# Designing a nanobody against a Cytobacillus DUF3942 protein

The site on this DUF3942 domain-containing protein from Cytobacillus is mostly β-sheet, with charged and polar side chains surrounding a few hydrophobic ones. A binder that covers such a surface displaces water from those polar groups and has to offer them suitable partners in return.

Target sequence: MNREEVVSKIRKNVADKDKELIIKCFEDLRYSSIYFYHLELDLKAKYDDLEFKNEIYHFFSLRLKENILRVTVDQEFKRIYVNKASNSGVERIDEIAVINGKLICDKGEFSLNQVNEYLSDCYAMLFTS

Starting nanobody (VHH): EVQLVESGGGLVQPGGSLRLSCAASGGTISNSDIGWFRQAPGKEREFVAAILGYDGEKAYADSVKGRFTISADNSKNTAYLQMNSLKPEDTAVYYCAKLSGRGWDDWGQGTLVTVSS

Predicted structure:
């Protein structure tokens, strides 16, 4: 095995571990959002347009009225994008990637508590008024 | 990498209709967020409509809701904006754009829509 082949195998092993972190992060985000959706089932009785959609390893979205939280993972499993859509447009509210073996988002090291901030960003006015 | 080309603009009377097209090349739009924006002279560019990748969810500015419809034909790699019940205030250059992970980075050249008597 020559030097270039050794370097290639090392890069692949690091990439596979990073990919596993991204996949787990996406699944944790998805399950947390499904859990929130089910806990708020009484909202469905009040808001006929509450909807959760997902496709495993691609995206999930949670819609309430005109507001959509949408989380996607890229095809190479290198990044997770957190977007919101509304009557004001579509914007990215966070991006999650692996840096030095750690999940990093816009605020620093990612923790699953970020889900509460995503939900608050997209829906707080609908729940507090 | 992706090139976007708008077409379908023109002169139309109030109450009329137009269909704008946004043809993409050099990449696919099937799993992309595609947006339409417009800019009237002397004004800032404003959001009109978007179609979200993967799930096909749609968002509209309040000023066009009920009158405009965004759609996509993935086999033609093209997004569309059907504009009905056009008003003089809809007069603008219309741009399509693709959302990347960092923002709206890929823009077309624009197509002019004039709504006038």
């Amino acid at each position: 095995m020559n030097r270039e082949e050794v370097v290639s195998k090392i890069r692949k092993n690091v990439a596979d571990k990073d990919k596993e972190l991204i996949i787990k992060c996406f699944e944790d985000l998805r399950y947390s959002s499904i859990y929130f959706y089910h806990l708020e089932l009484d909202l469905k009785a009040k808001y006929d347009d509450l909807e959760f959609k997902n496709e495993i390893y691609h995206f999930f979205s949670l819609r309430l009225k005109e507001n959509i939280l949408r989380v996607t993972v890229d095809q190479e499993f290198k990044r997770i994008y957190v977007n919101k859509a509304s009557n004001s447009g579509v914007e990215r509210i966070d991006e999650i990637a692996v840096i030095n073996g750690k999940l990093i988002c816009d605020k620093g090291e990612f923790s699953l508590n970020q889900v509460n901030e995503y939900l608050s960003d997209c829906y707080a006015m609908l729940f507090t008024s | 990498e992706v090139q976007l080309v708008e077409s379908g603009g023109g002169l139309v009377q109030p109450g009329g209709s137009l269909r704008l097209s946004c043809a993409a090349s050099g990449g696919t739009i099937s799993n992309s967020d595609i947006g339409w924006f417009r800019q009237a002279p002397g004004k800032e560019r404003e959001f009109v409509a978007a179609i979200l990748g993967y799930d096909g969810e749609k968002a509209y500015a309040d000023s066009v809701k009920g009158r405009f419809t965004i759609s996509a034909d993935n086999s033609k790699n093209t997004a569309y904006l059907q504009m009905n019940s056009l008003k003089p205030e809809d007069t603008a250059v219309y741009y399509c754009a693709k959302l990347s992970g960092r923002g709206w980075d890929d823009w077309g050249q624009g197509t002019l829509v004039t709504v006038s008597s």

All structures and effects on binding described here are computed predictions, with nothing measured. Residues are numbered sequentially along each chain, without an antibody numbering scheme.

## Candidate 1: E57D

E57D shortens an acidic side chain in the binder's CDR2 by one methylene. The starting design has no reliable pose, so Glu57 cannot be assigned contacts. By the model's reckoning, the variant is a stronger binder than the start, and it becomes the current lead.

Asp57 forms salt bridges with target Lys53 and Arg63. The shorter side chain may hold its carboxylate more firmly near these basic groups.

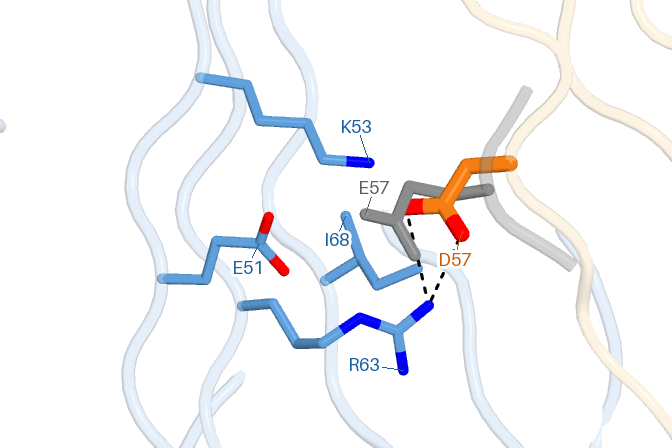
E57D with target Glu51, Lys53, Arg63 and Ile68, showing the old side chain in gray, the new one in orange and target residues in blue. Dashes in these pictures mark polar contacts in a single prediction; some don't hold up in repeat predictions, and the text doesn't count them.

## Candidate 2: G101P

G101P replaces a CDR3 glycine whose backbone hydrogen-bonds to target Arg92. The variant is predicted to be a far poorer binder than the current lead and is dropped.

The nanobody can no longer be placed with confidence. Proline lacks an amide hydrogen and restricts the backbone, so it may forbid a shape that this loop needs.

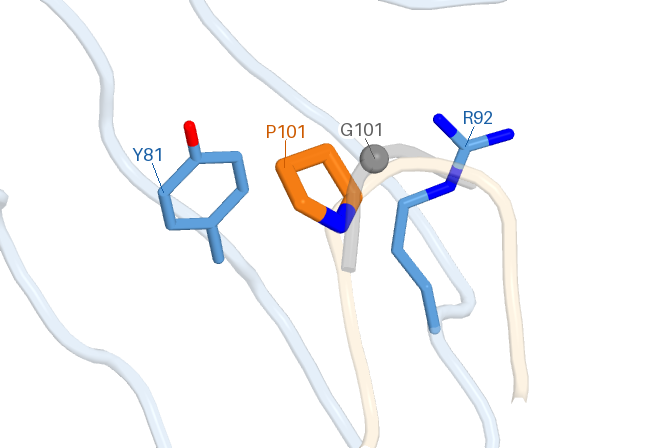
G101P with target Tyr81 and Arg92.

## Candidate 3: D55L and A59P

In CDR2, Asp55 forms salt bridges with target Lys53 and Arg70 and rests against Phe59, while binder Ala59 grazes target Ala85 and Ser86. For predicted binding, D55L with A59P is about neutral, and the lead is unchanged.

Leu55 makes only glancing contacts, and Pro59 sits against target Ala85. Binder Tyr54 leaves target Phe59, but Asp57 gains a hydrogen bond to target Ser61 and contact with Ile68. These gains may offset the lost salt bridges.

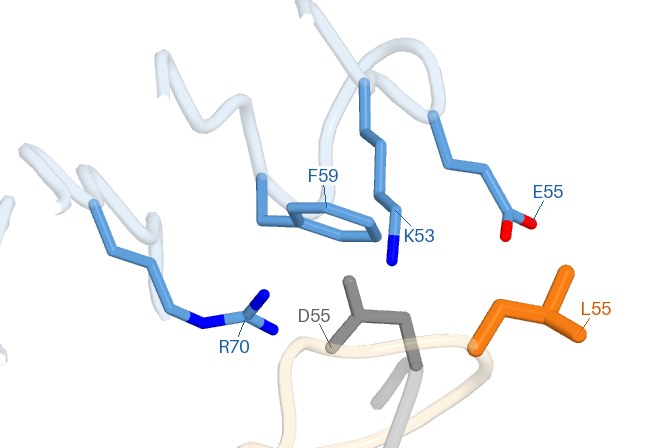
D55L with target Lys53, Glu55, Phe59 and Arg70.

## Candidate 4: G56S and K58T

These CDR2 substitutions replace Gly56, which has no lasting target contact, and Lys58, which brushes target Arg63. According to the structural model, the pair increases binding, and both are carried forward.

Ser56 also lacks a steady partner, and Thr58 touches Arg63 just as lightly, so contacts do not explain the gain. Removing a positive charge near a target arginine could ease repulsion.

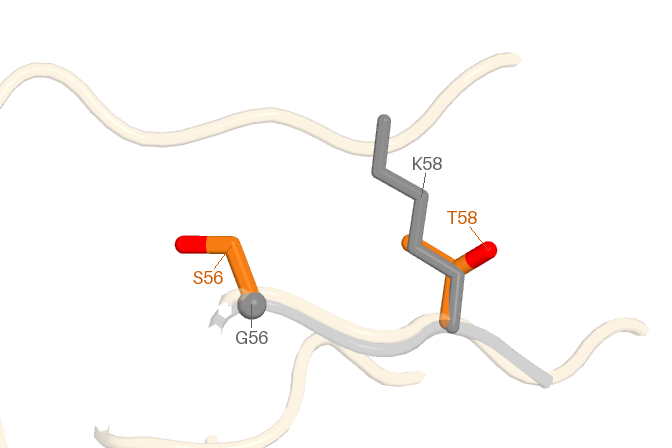
G56S and K58T, with no target residue close enough to draw.

## Candidate 5: N31L and D33E

In CDR1, Asn31 skims target Gln75, and Asp33 hydrogen-bonds to target Asn83. The model rates the N31L and D33E variant a stronger binder than the current lead, which it replaces.

Leu31 packs against Gln75, while Glu33 keeps the hydrogen bond and adds a salt bridge to target Arg92. CDR2 adjusts too, with Asp57 bonding to target Ser61 and Asp55 losing its bridge to target Lys53. Glutamate's longer reach and leucine's packing may both contribute.

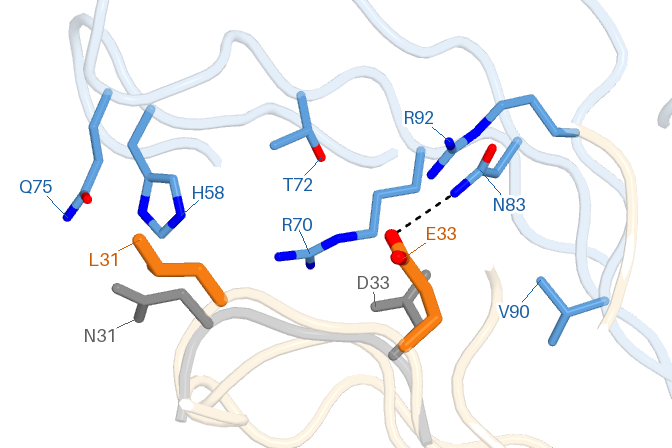
N31L and D33E with target residues including Gln75, Asn83 and Arg92.

## Candidate 6: Y54G and D105S

Y54G removes a CDR2 ring that lies against target His58 and hydrogen-bonds to it. D105S replaces a CDR3 aspartate with no consistent target contact. The result is predicted to be a better binder and becomes the current lead.

Neither new residue holds a target contact, but binder Ser56 now hydrogen-bonds to target Lys53, while binder Leu52 loses a backbone bond to target Arg70. Glycine may let CDR2 settle more comfortably, although its effect cannot be separated from that of D105S.

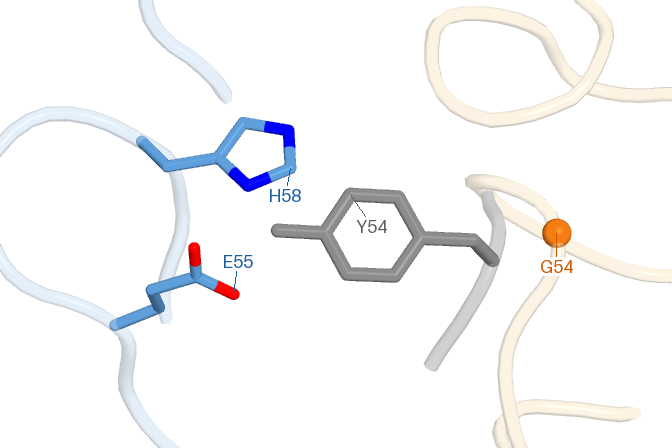
Y54G with target Glu55 and His58.

## Candidate 7: L31F and L99R

Binder Leu31 rests on target Gln75, and Leu99 in CDR3 lightly touches target Asn83, Val90 and Arg92. For modelled binding, L31F with L99R is strongly detrimental, and neither is kept.

Phe31 lies against target His58 instead. Arg99 hydrogen-bonds to the backbone of target Val90 and packs against that residue and Glu91. These contacts alone do not explain the loss, but bringing a positive charge near target Arg92 may be costly.

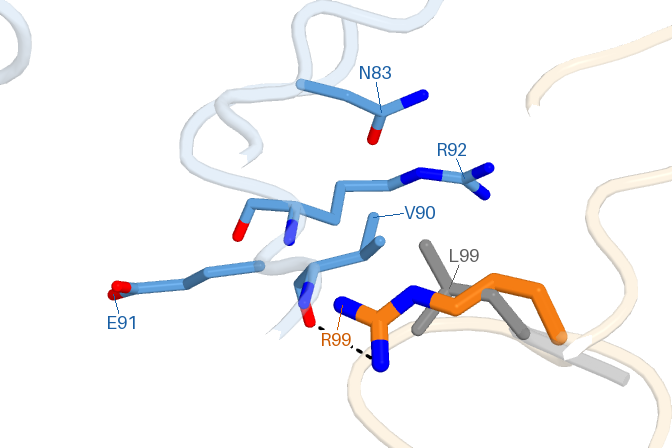
L99R with target Asn83, Val90, Glu91 and Arg92.

## Candidate 8: L52F and G101L

Leu52 in CDR2 nestles against target Arg70, Ala85 and Val90, while binder Gly101 now only grazes target Arg92. According to the model, L52F with G101L greatly decreases binding, so the lead stands.

No dependable pose emerges. Both substitutions add bulk, which could crowd the sheet or distort CDR3.

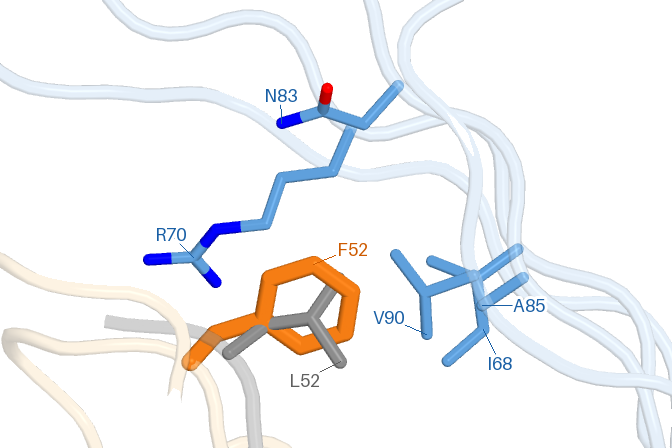
L52F with target Ile68, Arg70, Asn83, Ala85 and Val90.

## Candidate 9: D57N and T58I

Binder Asp57 now forms salt bridges with target Lys53 and Arg70, hydrogen-bonds to Ser61 and contacts Ile68. The backbone of binder Thr58 bonds to target Arg63. By the model's reckoning, the D57N and T58I variant is a much weaker binder than the current lead, and it is set aside.

Its placement is uncertain. Asparagine keeps aspartate's size without its charge, so lost salt bridges are a plausible cause, though T58I may share responsibility.

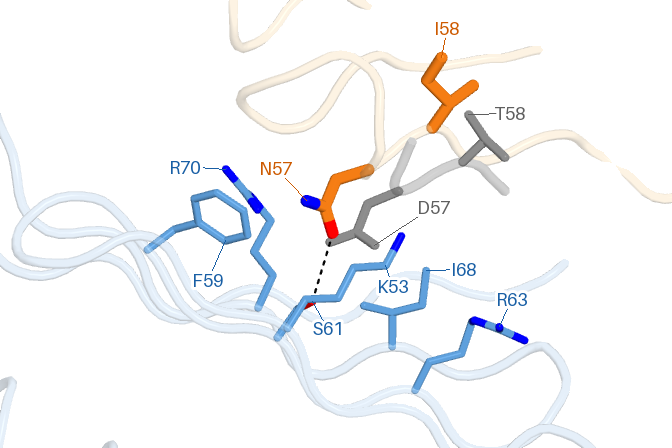
D57N and T58I with target residues including Lys53, Ser61, Arg63 and Arg70.

## Candidate 10: L52D and D57M

L52D puts a charge where binder Leu52 meets target Arg70, Ala85 and Val90. D57M removes the carboxylate paired with target Lys53 and Arg70. The variant is expected to be a far poorer binder than the current lead and is discarded.

There is no trustworthy pose to inspect. The loop's net charge is unchanged, which suggests that the placement of its acidic and hydrophobic groups matters.

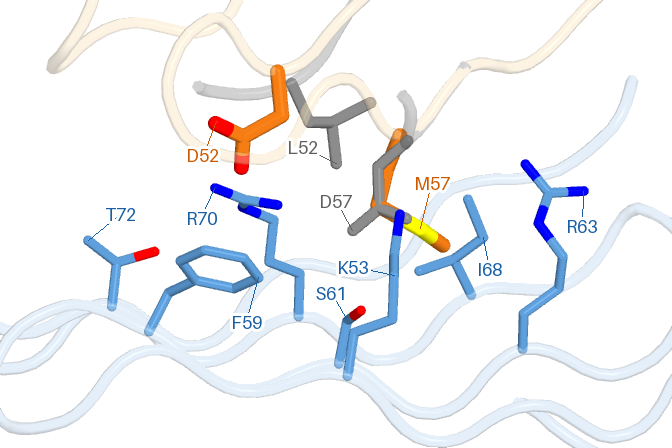
L52D and D57M laid onto the earlier design's pose, with target residues including Lys53, Ser61, Ile68 and Arg70.

## Candidate 11: I29L and G103T

Neither Ile29 in CDR1 nor Gly103 in CDR3 touches the target consistently. For computed binding, I29L with G103T is roughly neutral, and the lead stays as it is.

The new residues also lack steady contacts, which probably explains why they are tolerated.

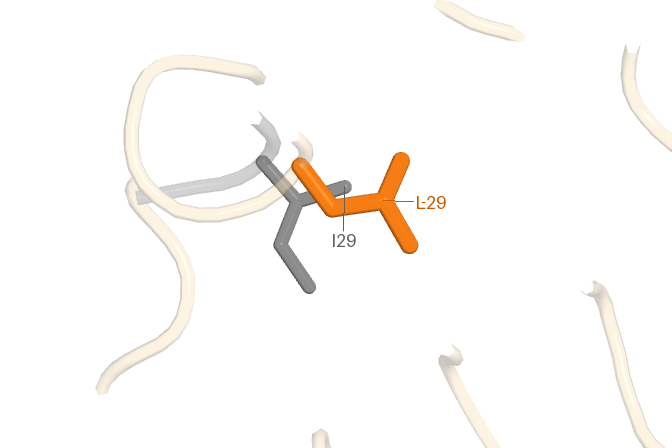
I29L, with no target residue near enough to show.

## Candidate 12: L52F and S56D

L52F again enlarges the binder residue facing target Arg70, Ala85 and Val90, while S56D replaces the serine bonded to target Lys53. The structural model has the pair sharply decreasing binding, and neither is adopted.

Phe52 keeps leucine's partners and adds target Asn83. Asp56 finds no steady partner, and binder Asp57 loses its packing against target Ile68. The ring may displace the loop, or another carboxylate may be unfavorable between binder Asp55 and Asp57.

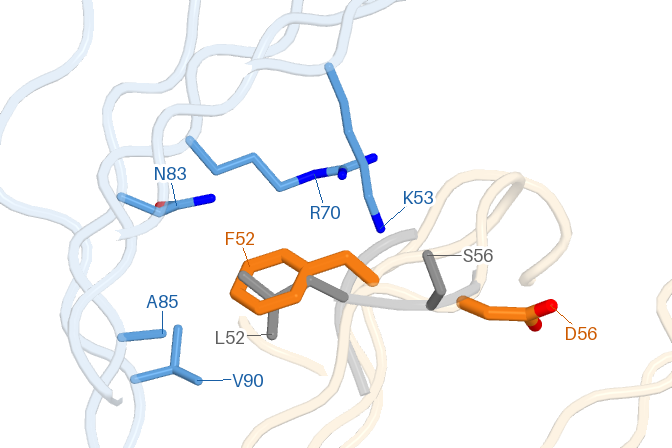
L52F and S56D with target Lys53, Arg70, Asn83, Ala85 and Val90.

## Candidate 13: L52H and S56G

L52H puts a polar ring in place of the leucine lying on target Arg70, Ala85 and Val90. S56G removes the serine that bonds to target Lys53. In the model's estimate, this variant is a much weaker binder than the current lead, which is retained.

The complex has no well-defined arrangement. Histidine may suit the nonpolar contact poorly, and another glycine could make CDR2 too flexible.

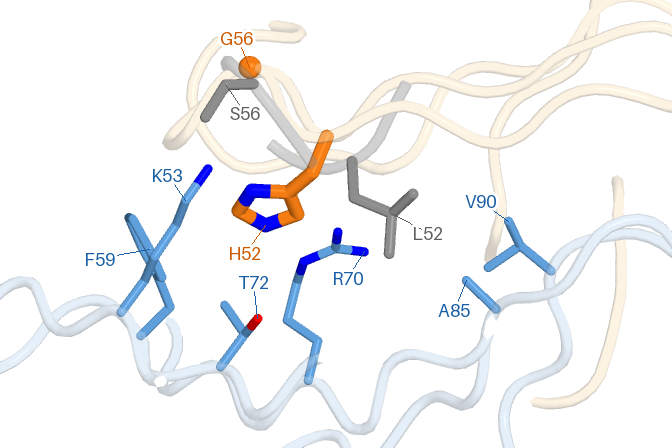
L52H and S56G with target residues including Lys53, Arg70, Ala85 and Val90.

## Candidate 14: A59K and G101D

Binder Ala59 just reaches target Ala85 and Ser86, and binder Gly101 brushes target Arg92. With A59K and G101D, the nanobody is predicted to bind far more poorly than the current lead, and both substitutions are dropped.

No reliable contacts can be read. Lysine may be too long for its position, or CDR3 may depend on glycine's backbone freedom, as every candidate replacing Gly101 loses a defined pose.

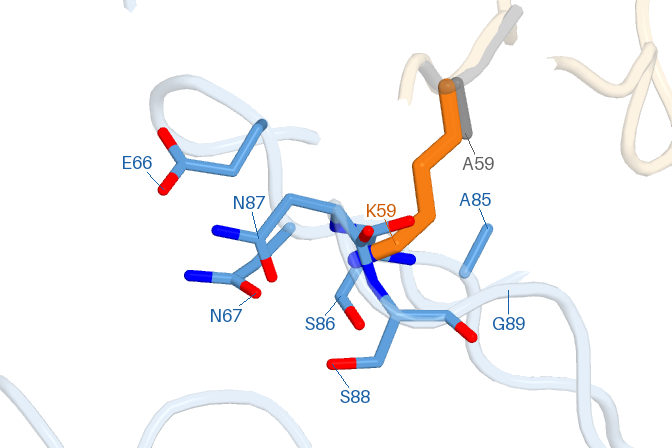
A59K laid onto the earlier design's pose, with target residues including Glu66, Ala85, Ser86 and Asn87.

## Candidate 15: G53F and S100G

Gly53 in CDR2 makes slight contact with target Arg70, and Ser100 in CDR3 has no regular target partner. For predicted binding, G53F with S100G is highly detrimental, and the lead is unchanged.

The model finds no convincing pose. A ring beside binder Leu52 might obstruct the approach to the sheet, although a looser CDR3 could also contribute.

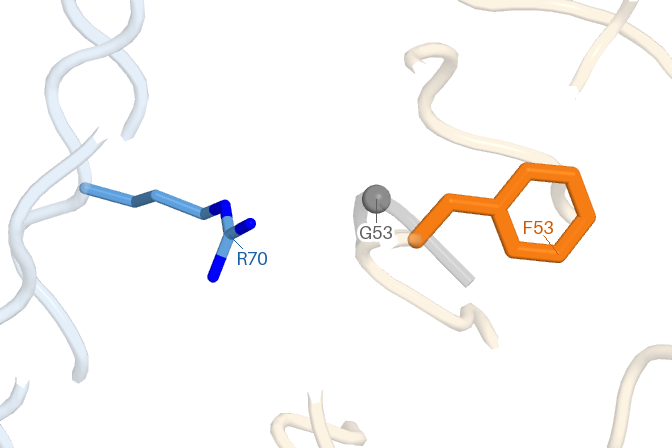
G53F with target Arg70.

## The final design and what the target favors

The best design overall is candidate 6, carrying N31L, D33E, Y54G, G56S, E57D, K58T and D105S. It is predicted to bind far better than the start, with moderate confidence in the modelled interface.

Final sequence: EVQLVESGGGLVQPGGSLRLSCAASGGTISLSEIGWFRQAPGKEREFVAAILGGDSDTAYADSVKGRFTISADNSKNTAYLQMNSLKPEDTAVYYCAKLSGRGWSDWGQGTLVTVSS

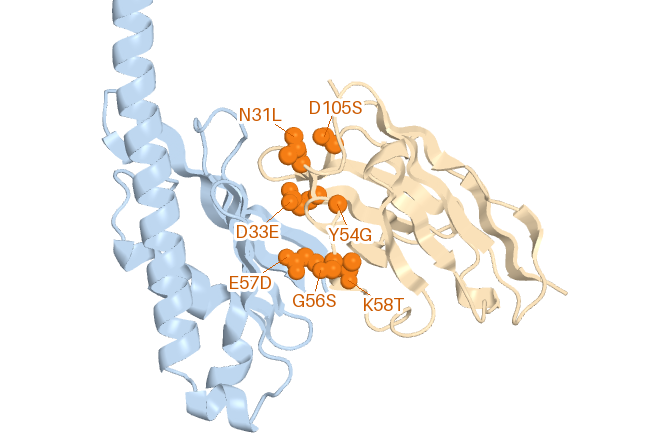
The final complex, with the target in pale blue, the binder in pale orange and side chains that differ from the start as orange spheres.

The predictions favor a short acidic side chain at binder position 57, facing target Lys53 and Arg70, supported by a small polar residue at 56. They also favor leucine at binder position 52, against target Arg70, Ala85 and Val90. In CDR1, the preferred pair is Leu31, on target Gln75, and Glu33, reaching target Asn83 and Arg92. Binder Asp55 also pairs with target Arg70 but appears more replaceable.

Several unvaried binder residues complete the modelled interface. In CDR3, Arg102 pairs with target Asp106, and Trp104 covers target Val90. In the framework, Phe47 lies over target Asn87 to Gly89, Asp62 bonds to target Asn87, and Lys65 pairs with target Glu66.

The predictions disfavor proline at binder position 101. On the less direct evidence of paired substitutions, they also argue against other replacements of Gly101, loss of the charge at 57, rings or an acid at 52, phenylalanine at 31 or 53, aspartate at 56, and positive charges at 59 or 99.